A proline in a surface helix, its ring offering a small nonpolar patch beside loops rich in polar residues, marks this site on D-aminoacyl-tRNA deacylase. The binder is an antibody Fv. All structures and outcomes here are computational predictions, and none has been measured.

Target sequence: MIALIQRALSASVVVEGNIVGEIGPGLLVLLGVEQGDTEQKAQRLCERVLGYRIFSDENDKMNLNVQQAGGSVLVVSQFTLVADTQKGMRPSFSRGAIPQEADRLYQYFVAQCRERGVKTETGLFAADMKVSLVNDGPVTFWLQV

Starting design: VH: QVQLQESGPGLVKPSETLSLTCTVSGFPVSEPNWHWVRQAPGKGLEWLGVINYNEVTHYNTPFTSRLTISVDTSKNQFSLKLSSVTAADTAVYYCAREEEVDLPHWGQGTLVTVSS VL: EIVLTQSPDFQSVTPKEKVTITCRASQSVIKMLHWYQQKPDQSPKLLIKHAKTLESGIPSRFSGSGSGTDFTLTINSLEAEDAATYYCQQKYAYPWTFGQGTKLEIK

This is the structural model for those sequences.
Amino acid sequence: MIALIQRALSASVVVEGNIVGEIGPGLLVLLGVEQGDTEQKAQRLCERVLGYRIFSDENDKMNLNVQQAGGSVLVVSQFTLVADTQKGMRPSFSRGAIPQEADRLYQYFVAQCRERGVKTETGLFAADMKVSLVNDGPVTFWLQV
Amino acid sequence: QVQLQESGPGLVKPSETLSLTCTVSGFPVSEPNWHWVRQAPGKGLEWLGVINYNEVTHYNTPFTSRLTISVDTSKNQFSLKLSSVTAADTAVYYCAREEEVDLPHWGQGTLVTVSS
Amino acid sequence: EIVLTQSPDFQSVTPKEKVTITCRASQSVIKMLHWYQQKPDQSPKLLIKHAKTLESGIPSRFSGSGSGTDFTLTINSLEAEDAATYYCQQKYAYPWTFGQGTKLEIK
């Protein structure tokens, strides 16, 4: 399971002209679900995402996680993260979970973020989403379990 | 250009094992996913199963005890074995490749008749 | 298992008419529904993926709509070569399933 996280001043998801999810300061989390992913992997990835120390403390050092910084998360399903891009100019997505399982584990990951007390907004699974952000930094990390 | 071709016996006796091979050209069979689909005469399409990344298989429910799908990377082929066949297994059998999120590539189909 | 029910099973049609075929899923497949055309003695041919997206090389007279449980394939000006059997197929969940098919014949 893959999470590409970006530290944001703001982020939003628009579907058919309507905002379906929006945050202020926090993390944009792009989530890719792979074949063979499990709830244990989703729990572990959630722990890593929420615990990743990329927010500035009082001394301008990246020592705080999103919870300590009082930030929100916007979780967006992004199946293209599972692409094999090592060869040619055409991505392969054969490592991605079937849509039912990707949707289930996506919802499970979101539930795990909320159980840990983080304000969590979402996109709309498998929709044509327009994702906007102001990356604060920039700061971007690729996490995999 | 990806090409798929089914091969195997056109006639199989009841209670025996139906065995088919799909030969793949223009693409490595080591890259998943590979499907089998069948169509009984005058009937609709029936999905049989798939072999995915790392040779993980998923079979349609009625076939879970009788169906085996496997890959031979040295011959660039994948195969279907259906045990304990009856006249109800008489069909045209297609192999197909999943590309991205759909099945754009199909073999020509091969008719297998189950008869004594 | 997700059951796909097509309507009608059979339709006799006149060239240049608008034809509509429906597919209803027993549970939501979101947009993970595809349409195939099969002519006699030929392999199925992908027409429309993800409910609405035309496959490359497919004539623009074909269009798809819907999401969730209710889907429609439309042929806006039927041509004689469109006489075939049409299948919807879902890939939201294993097992993958097809509708029972809709046969179009030319009058």

Numbering runs sequentially along each chain rather than following an antibody scheme. Binder residues are labelled heavy or light, and all others belong to the target. Each variant is made from, and compared with, the best design so far, called the reference.

The first variant changes heavy asparagine 33 to leucine, in CDR-H1, where the asparagine only grazes the target's Gln35 and Ser94. The calculation disfavors it. No reliable pose emerges for this variant, so its contacts cannot explain the result.

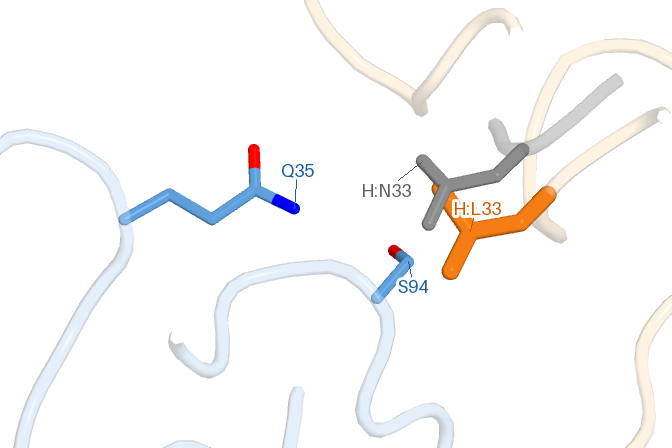
Heavy asparagine 33 to leucine, with the old side chain in gray, the new one in orange, and target Gln35 and Ser94 in blue. In every panel, a dashed line is a polar contact in that particular model; the description keeps to bonds found in a majority of the models.

In CDR-L3, light tyrosine 94 to leucine replaces a ring that rests against Ile98. The outcome is essentially unchanged, and the tyrosine stays. Leucine meets the same isoleucine, suggesting that this nonpolar contact needs neither an aromatic ring nor a hydroxyl.

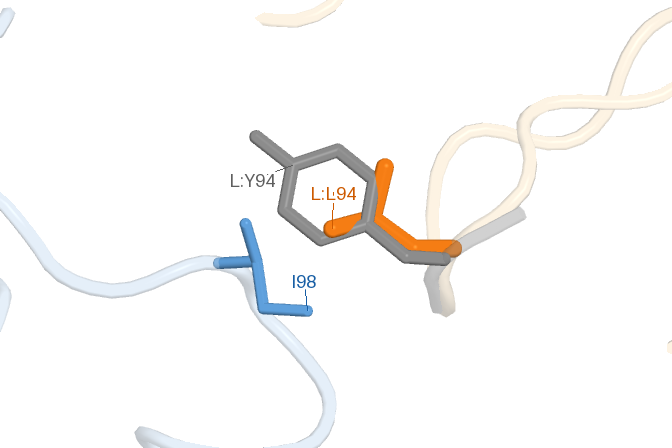
Light tyrosine 94 to leucine, beside target Ile98.

Light lysine 91 to glycine, in the same loop, removes a long, charged side chain from a position at the fringe of Ile98 and Pro99. This mutation is favored by the calculation and enters the reference. Glycine itself has little contact with the target, but heavy Val101 in CDR-H3 now settles against Pro99. Removing the lysine may give the neighboring loop room to approach.

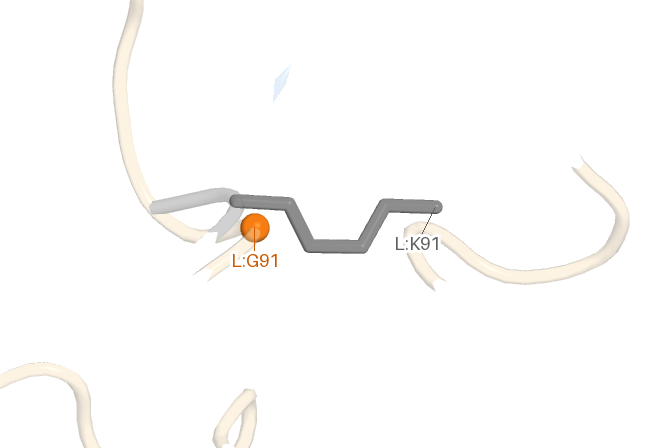
Light lysine 91 to glycine, with no target residue close enough to be drawn.

Light methionine 32 to phenylalanine alters a CDR-L1 residue that lies against Pro99. The calculation favors this variant by a wide margin, and it becomes the reference. Phenylalanine keeps the proline contact and also reaches Ala126. Aromatic rings pair well with proline, and a broad, rigid ring probably fills the space between helix and loop better than a flexible methionine.

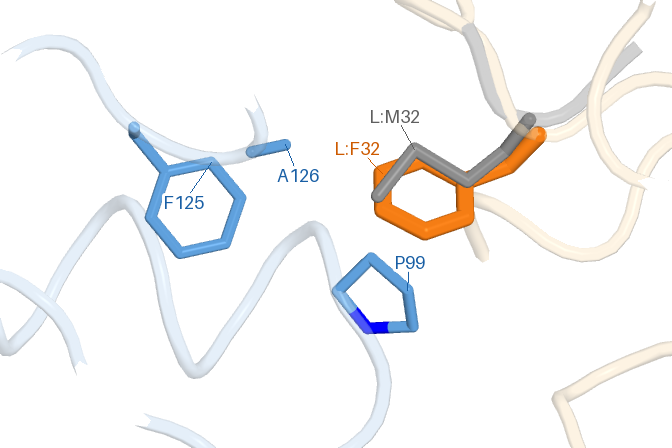
Light methionine 32 to phenylalanine, among target Pro99, Phe125 and Ala126.

Next door, light lysine 31 to tyrosine changes a residue that donates a hydrogen bond to the backbone of Ala126. The variant is disfavored, so the lysine remains. Tyrosine leans on Ala126 without making that bond. The likely lesson is that surface contact does not make up for leaving a backbone carbonyl without its partner.

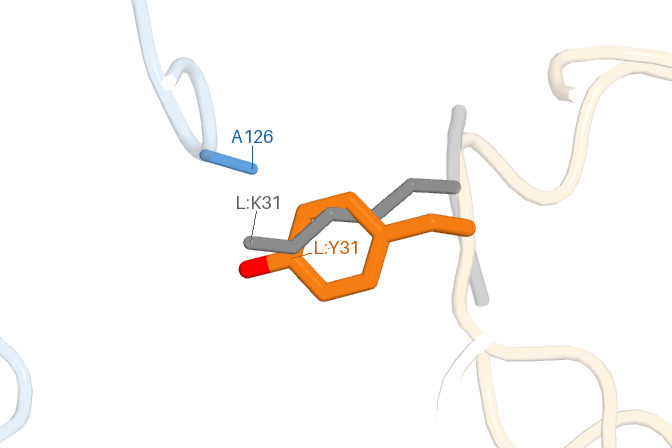
Light lysine 31 to tyrosine, next to target Ala126.

In CDR-H2, heavy asparagine 52 to serine shortens a side chain that sits against Gln35. The calculation has no clear preference, and the reference keeps asparagine. Serine forms a hydrogen bond to the same glutamine, so one modest interaction appears to replace another.

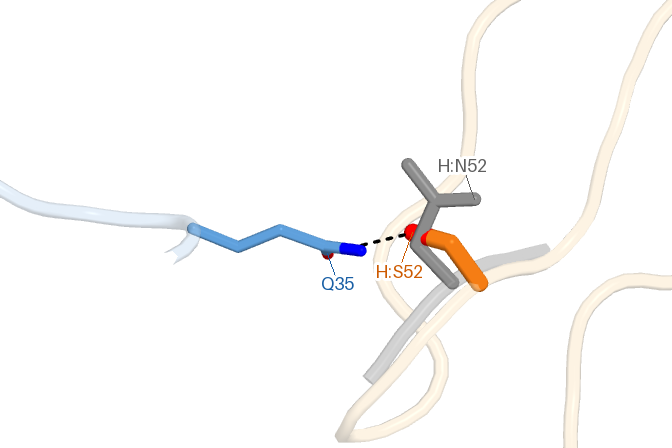
Heavy asparagine 52 to serine, beside target Gln35.

Heavy asparagine 33 to serine returns to the residue that skims Gln35 and Ser94. This variant comes out level with the reference and is not kept. Serine retains only a faint contact with Gln35. Asparagine seems to contribute little in this arrangement, and the position accepts a small polar substitute more readily than the nonpolar leucine.

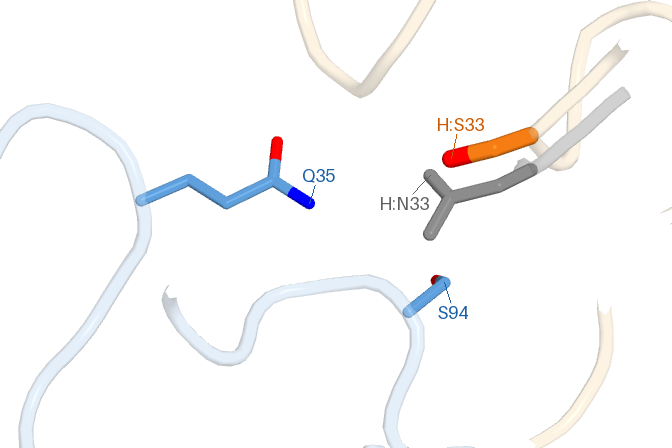
Heavy asparagine 33 to serine, near target Gln35 and Ser94.

Heavy proline 32 to glycine changes the adjacent CDR-H1 residue, which rests on Ser94 and hydrogen-bonds to it through its own backbone. The calculation favors the glycine, and it is carried forward. Although glycine hardly meets Ser94, its neighbors take over. The backbone of heavy Glu31 bonds to that serine, while heavy Asn33 presses against it and bonds to its backbone. Proline restricts backbone angles and glycine frees them, so the loop plausibly relaxes into a better fit.

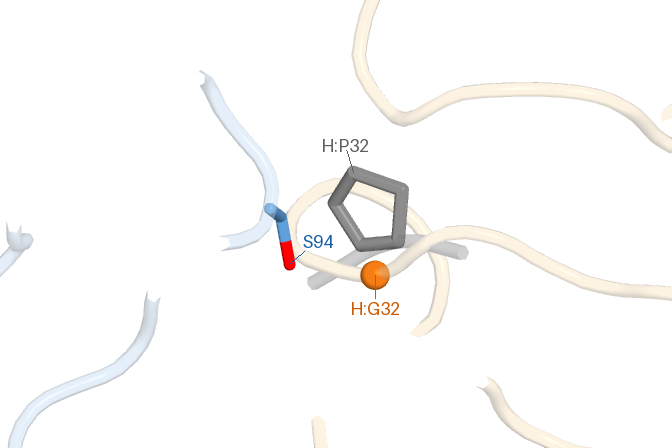
Heavy proline 32 to glycine, beside target Ser94.

Light tyrosine 92 to tryptophan enlarges a CDR-L3 residue that lies along Pro99 and Gln100 and shares a backbone-to-backbone hydrogen bond with the latter. It is neither favored nor disfavored, and tyrosine stays. Tryptophan preserves these interactions and extends to Asp103 and Phe125. Its wider footprint brings no predicted gain, perhaps because tyrosine already supplies the contacts that matter.

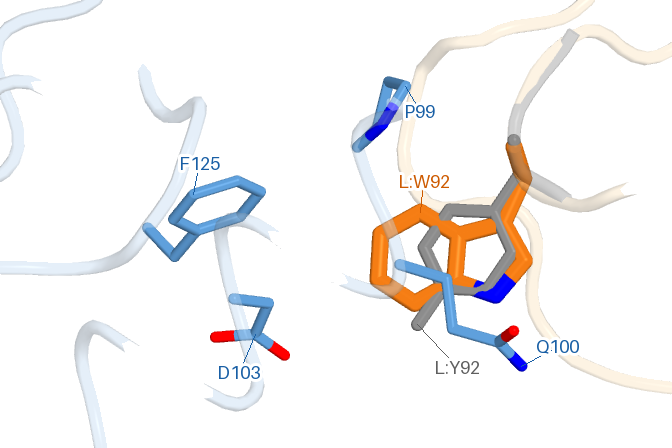
Light tyrosine 92 to tryptophan, with target Pro99, Gln100, Asp103 and Phe125.

Heavy phenylalanine 27 to tyrosine adds a hydroxyl to a CDR-H1 ring just within reach of Ser92. The result is about even, leaving the reference as it is. Tyrosine does form a hydrogen bond to Ser92, but at the edge of an interface such a bond may merely replace one with water.

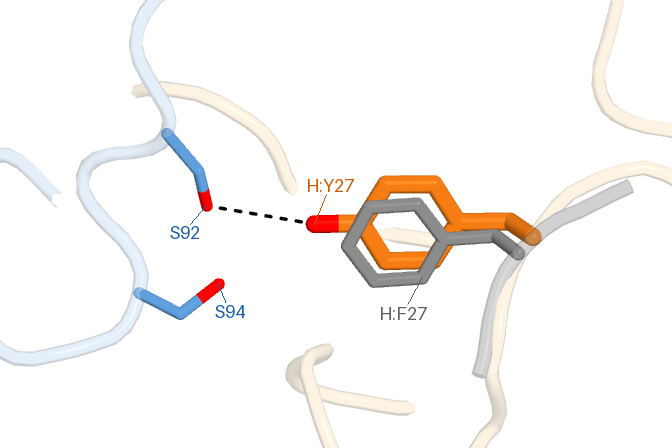
Heavy phenylalanine 27 to tyrosine, near target Ser92 and Ser94.

Heavy asparagine 33 to glutamine lengthens a side chain that now sits against Ser94 and bonds to its backbone. The mutation is disfavored by the calculation and is dropped. Glutamine keeps both interactions, but heavy Glu100 in CDR-H3 loses its contact with Phe93, and heavy Glu31 no longer lies near Asp84. Easing that repulsion should help if anything, so the cost probably comes from the longer side chain displacing the surrounding loops.

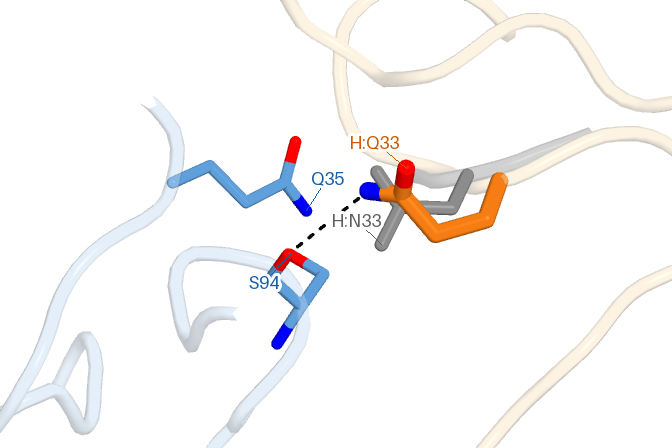
Heavy asparagine 33 to glutamine, near target Gln35 and Ser94.

Heavy glutamate 31 to serine removes a charge from CDR-H1. In the reference, this glutamate forms a salt bridge with Lys87, lies close to the similarly charged Asp84, and bonds through its backbone to Ser94. The calculation rates the two designs about equally, and glutamate is retained. Serine keeps only the backbone bond, which suggests that the lost attraction and lost repulsion roughly cancel.

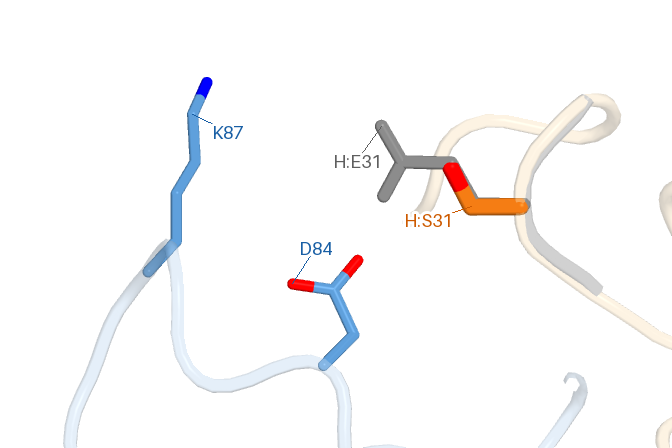
Heavy glutamate 31 to serine, with target Asp84 and Lys87.

Light tyrosine 94 to methionine puts an unbranched side chain in place of the ring on Ile98. The calculation disfavors it, and tyrosine stays. Methionine still meets Ile98, and light Tyr92 even gains a hydrogen bond to Asp103, so the contacts do not explain the result. Since leucine is tolerated here, one possibility is that the more flexible methionine costs more to hold in place.

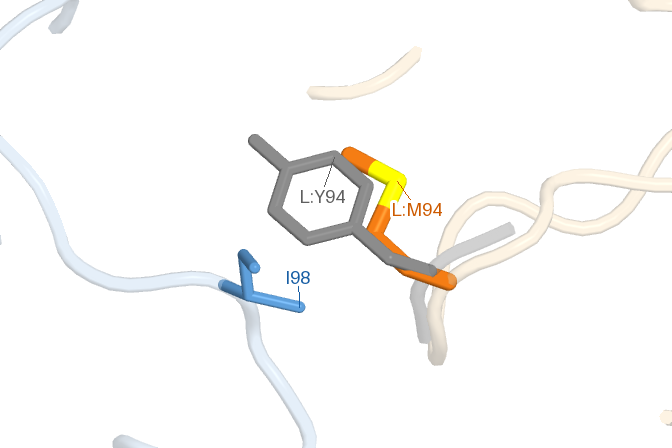
Light tyrosine 94 to methionine, beside target Ile98.

Light glycine 91 to serine adds a small side chain where glycine only brushes Ile98 and Pro99. There is no appreciable change, and the reference keeps glycine. Serine's contacts are just as slight. Taken with the lysine result, this suggests that small size or lack of charge matters here more than glycine's backbone freedom.

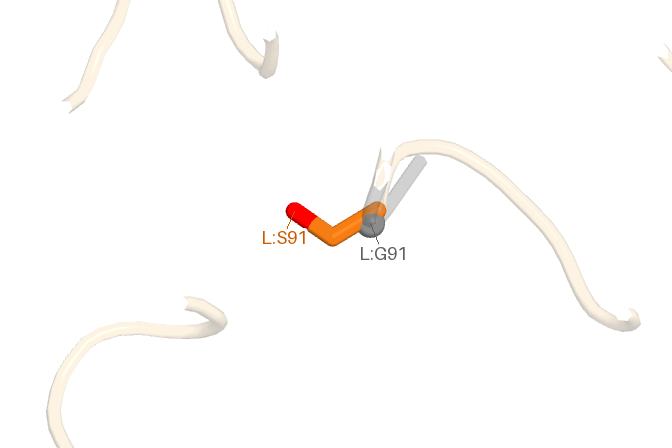
Light glycine 91 to serine, with no target residue near enough to be shown.

Heavy glutamate 31 to glutamine neutralizes the side chain near Asp84 and Lys87 while preserving its length. The calculation is indifferent, and glutamate remains. Like serine, glutamine loses both charge interactions and holds the backbone bond to Ser94. This position appears to contribute mainly through its backbone.

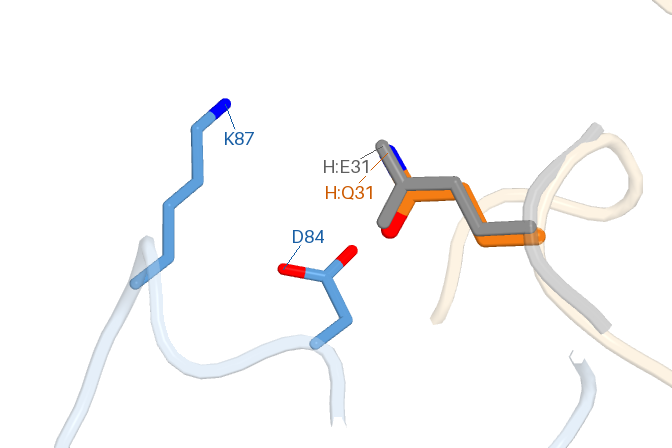
Heavy glutamate 31 to glutamine, with target Asp84 and Lys87.

The best design in the series combines light lysine 91 to glycine, light methionine 32 to phenylalanine and heavy proline 32 to glycine. The calculation strongly favors it over the start, and its interface is predicted with confidence.

Final design: VH: QVQLQESGPGLVKPSETLSLTCTVSGFPVSEGNWHWVRQAPGKGLEWLGVINYNEVTHYNTPFTSRLTISVDTSKNQFSLKLSSVTAADTAVYYCAREEEVDLPHWGQGTLVTVSS VL: EIVLTQSPDFQSVTPKEKVTITCRASQSVIKFLHWYQQKPDQSPKLLIKHAKTLESGIPSRFSGSGSGTDFTLTINSLEAEDAATYYCQQGYAYPWTFGQGTKLEIK

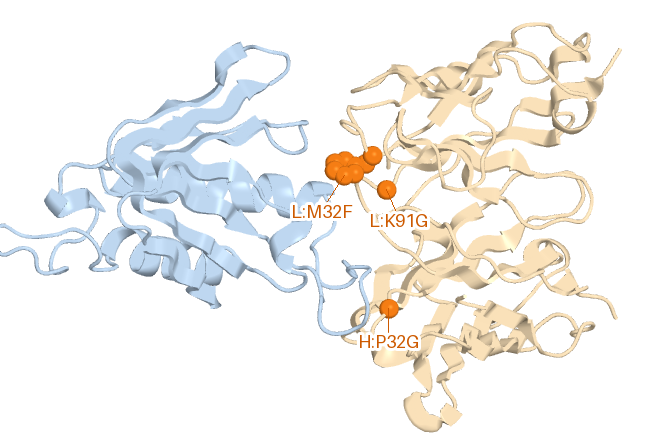
The whole final complex, with the target in pale blue, the binder in pale orange, and side chains that differ from the start as orange spheres.

Against this target, the predictions most clearly favor nonpolar cover around Pro99. Phenylalanine at light 32 spans Pro99, Phe125 and Ala126 in the final model, while heavy Val101 and an aromatic residue at light 92 also meet the proline. On either side, light Ile30 lies against Phe125, and tyrosine or leucine at light 94 covers Ile98. Light 91 does best small and uncharged, and light 31 as a lysine that can bond to the backbone of Ala126.

Along the polar loop around Ser94, the predictions favor glycine at heavy 32 and a short polar residue at heavy 33, where asparagine bonds to the target's backbone. Heavy Tyr53 and Glu100 add contacts along this loop, and either asparagine or serine at heavy 52 serves for Gln35. The side chain at heavy 31 matters little among those tried, and neither a larger ring at light 92 nor an added hydroxyl at heavy 27 brings a computed gain. The predictions argue against leucine or glutamine at heavy 33, proline at heavy 32, lysine at light 91, tyrosine at light 31, and methionine at light 32 or light 94.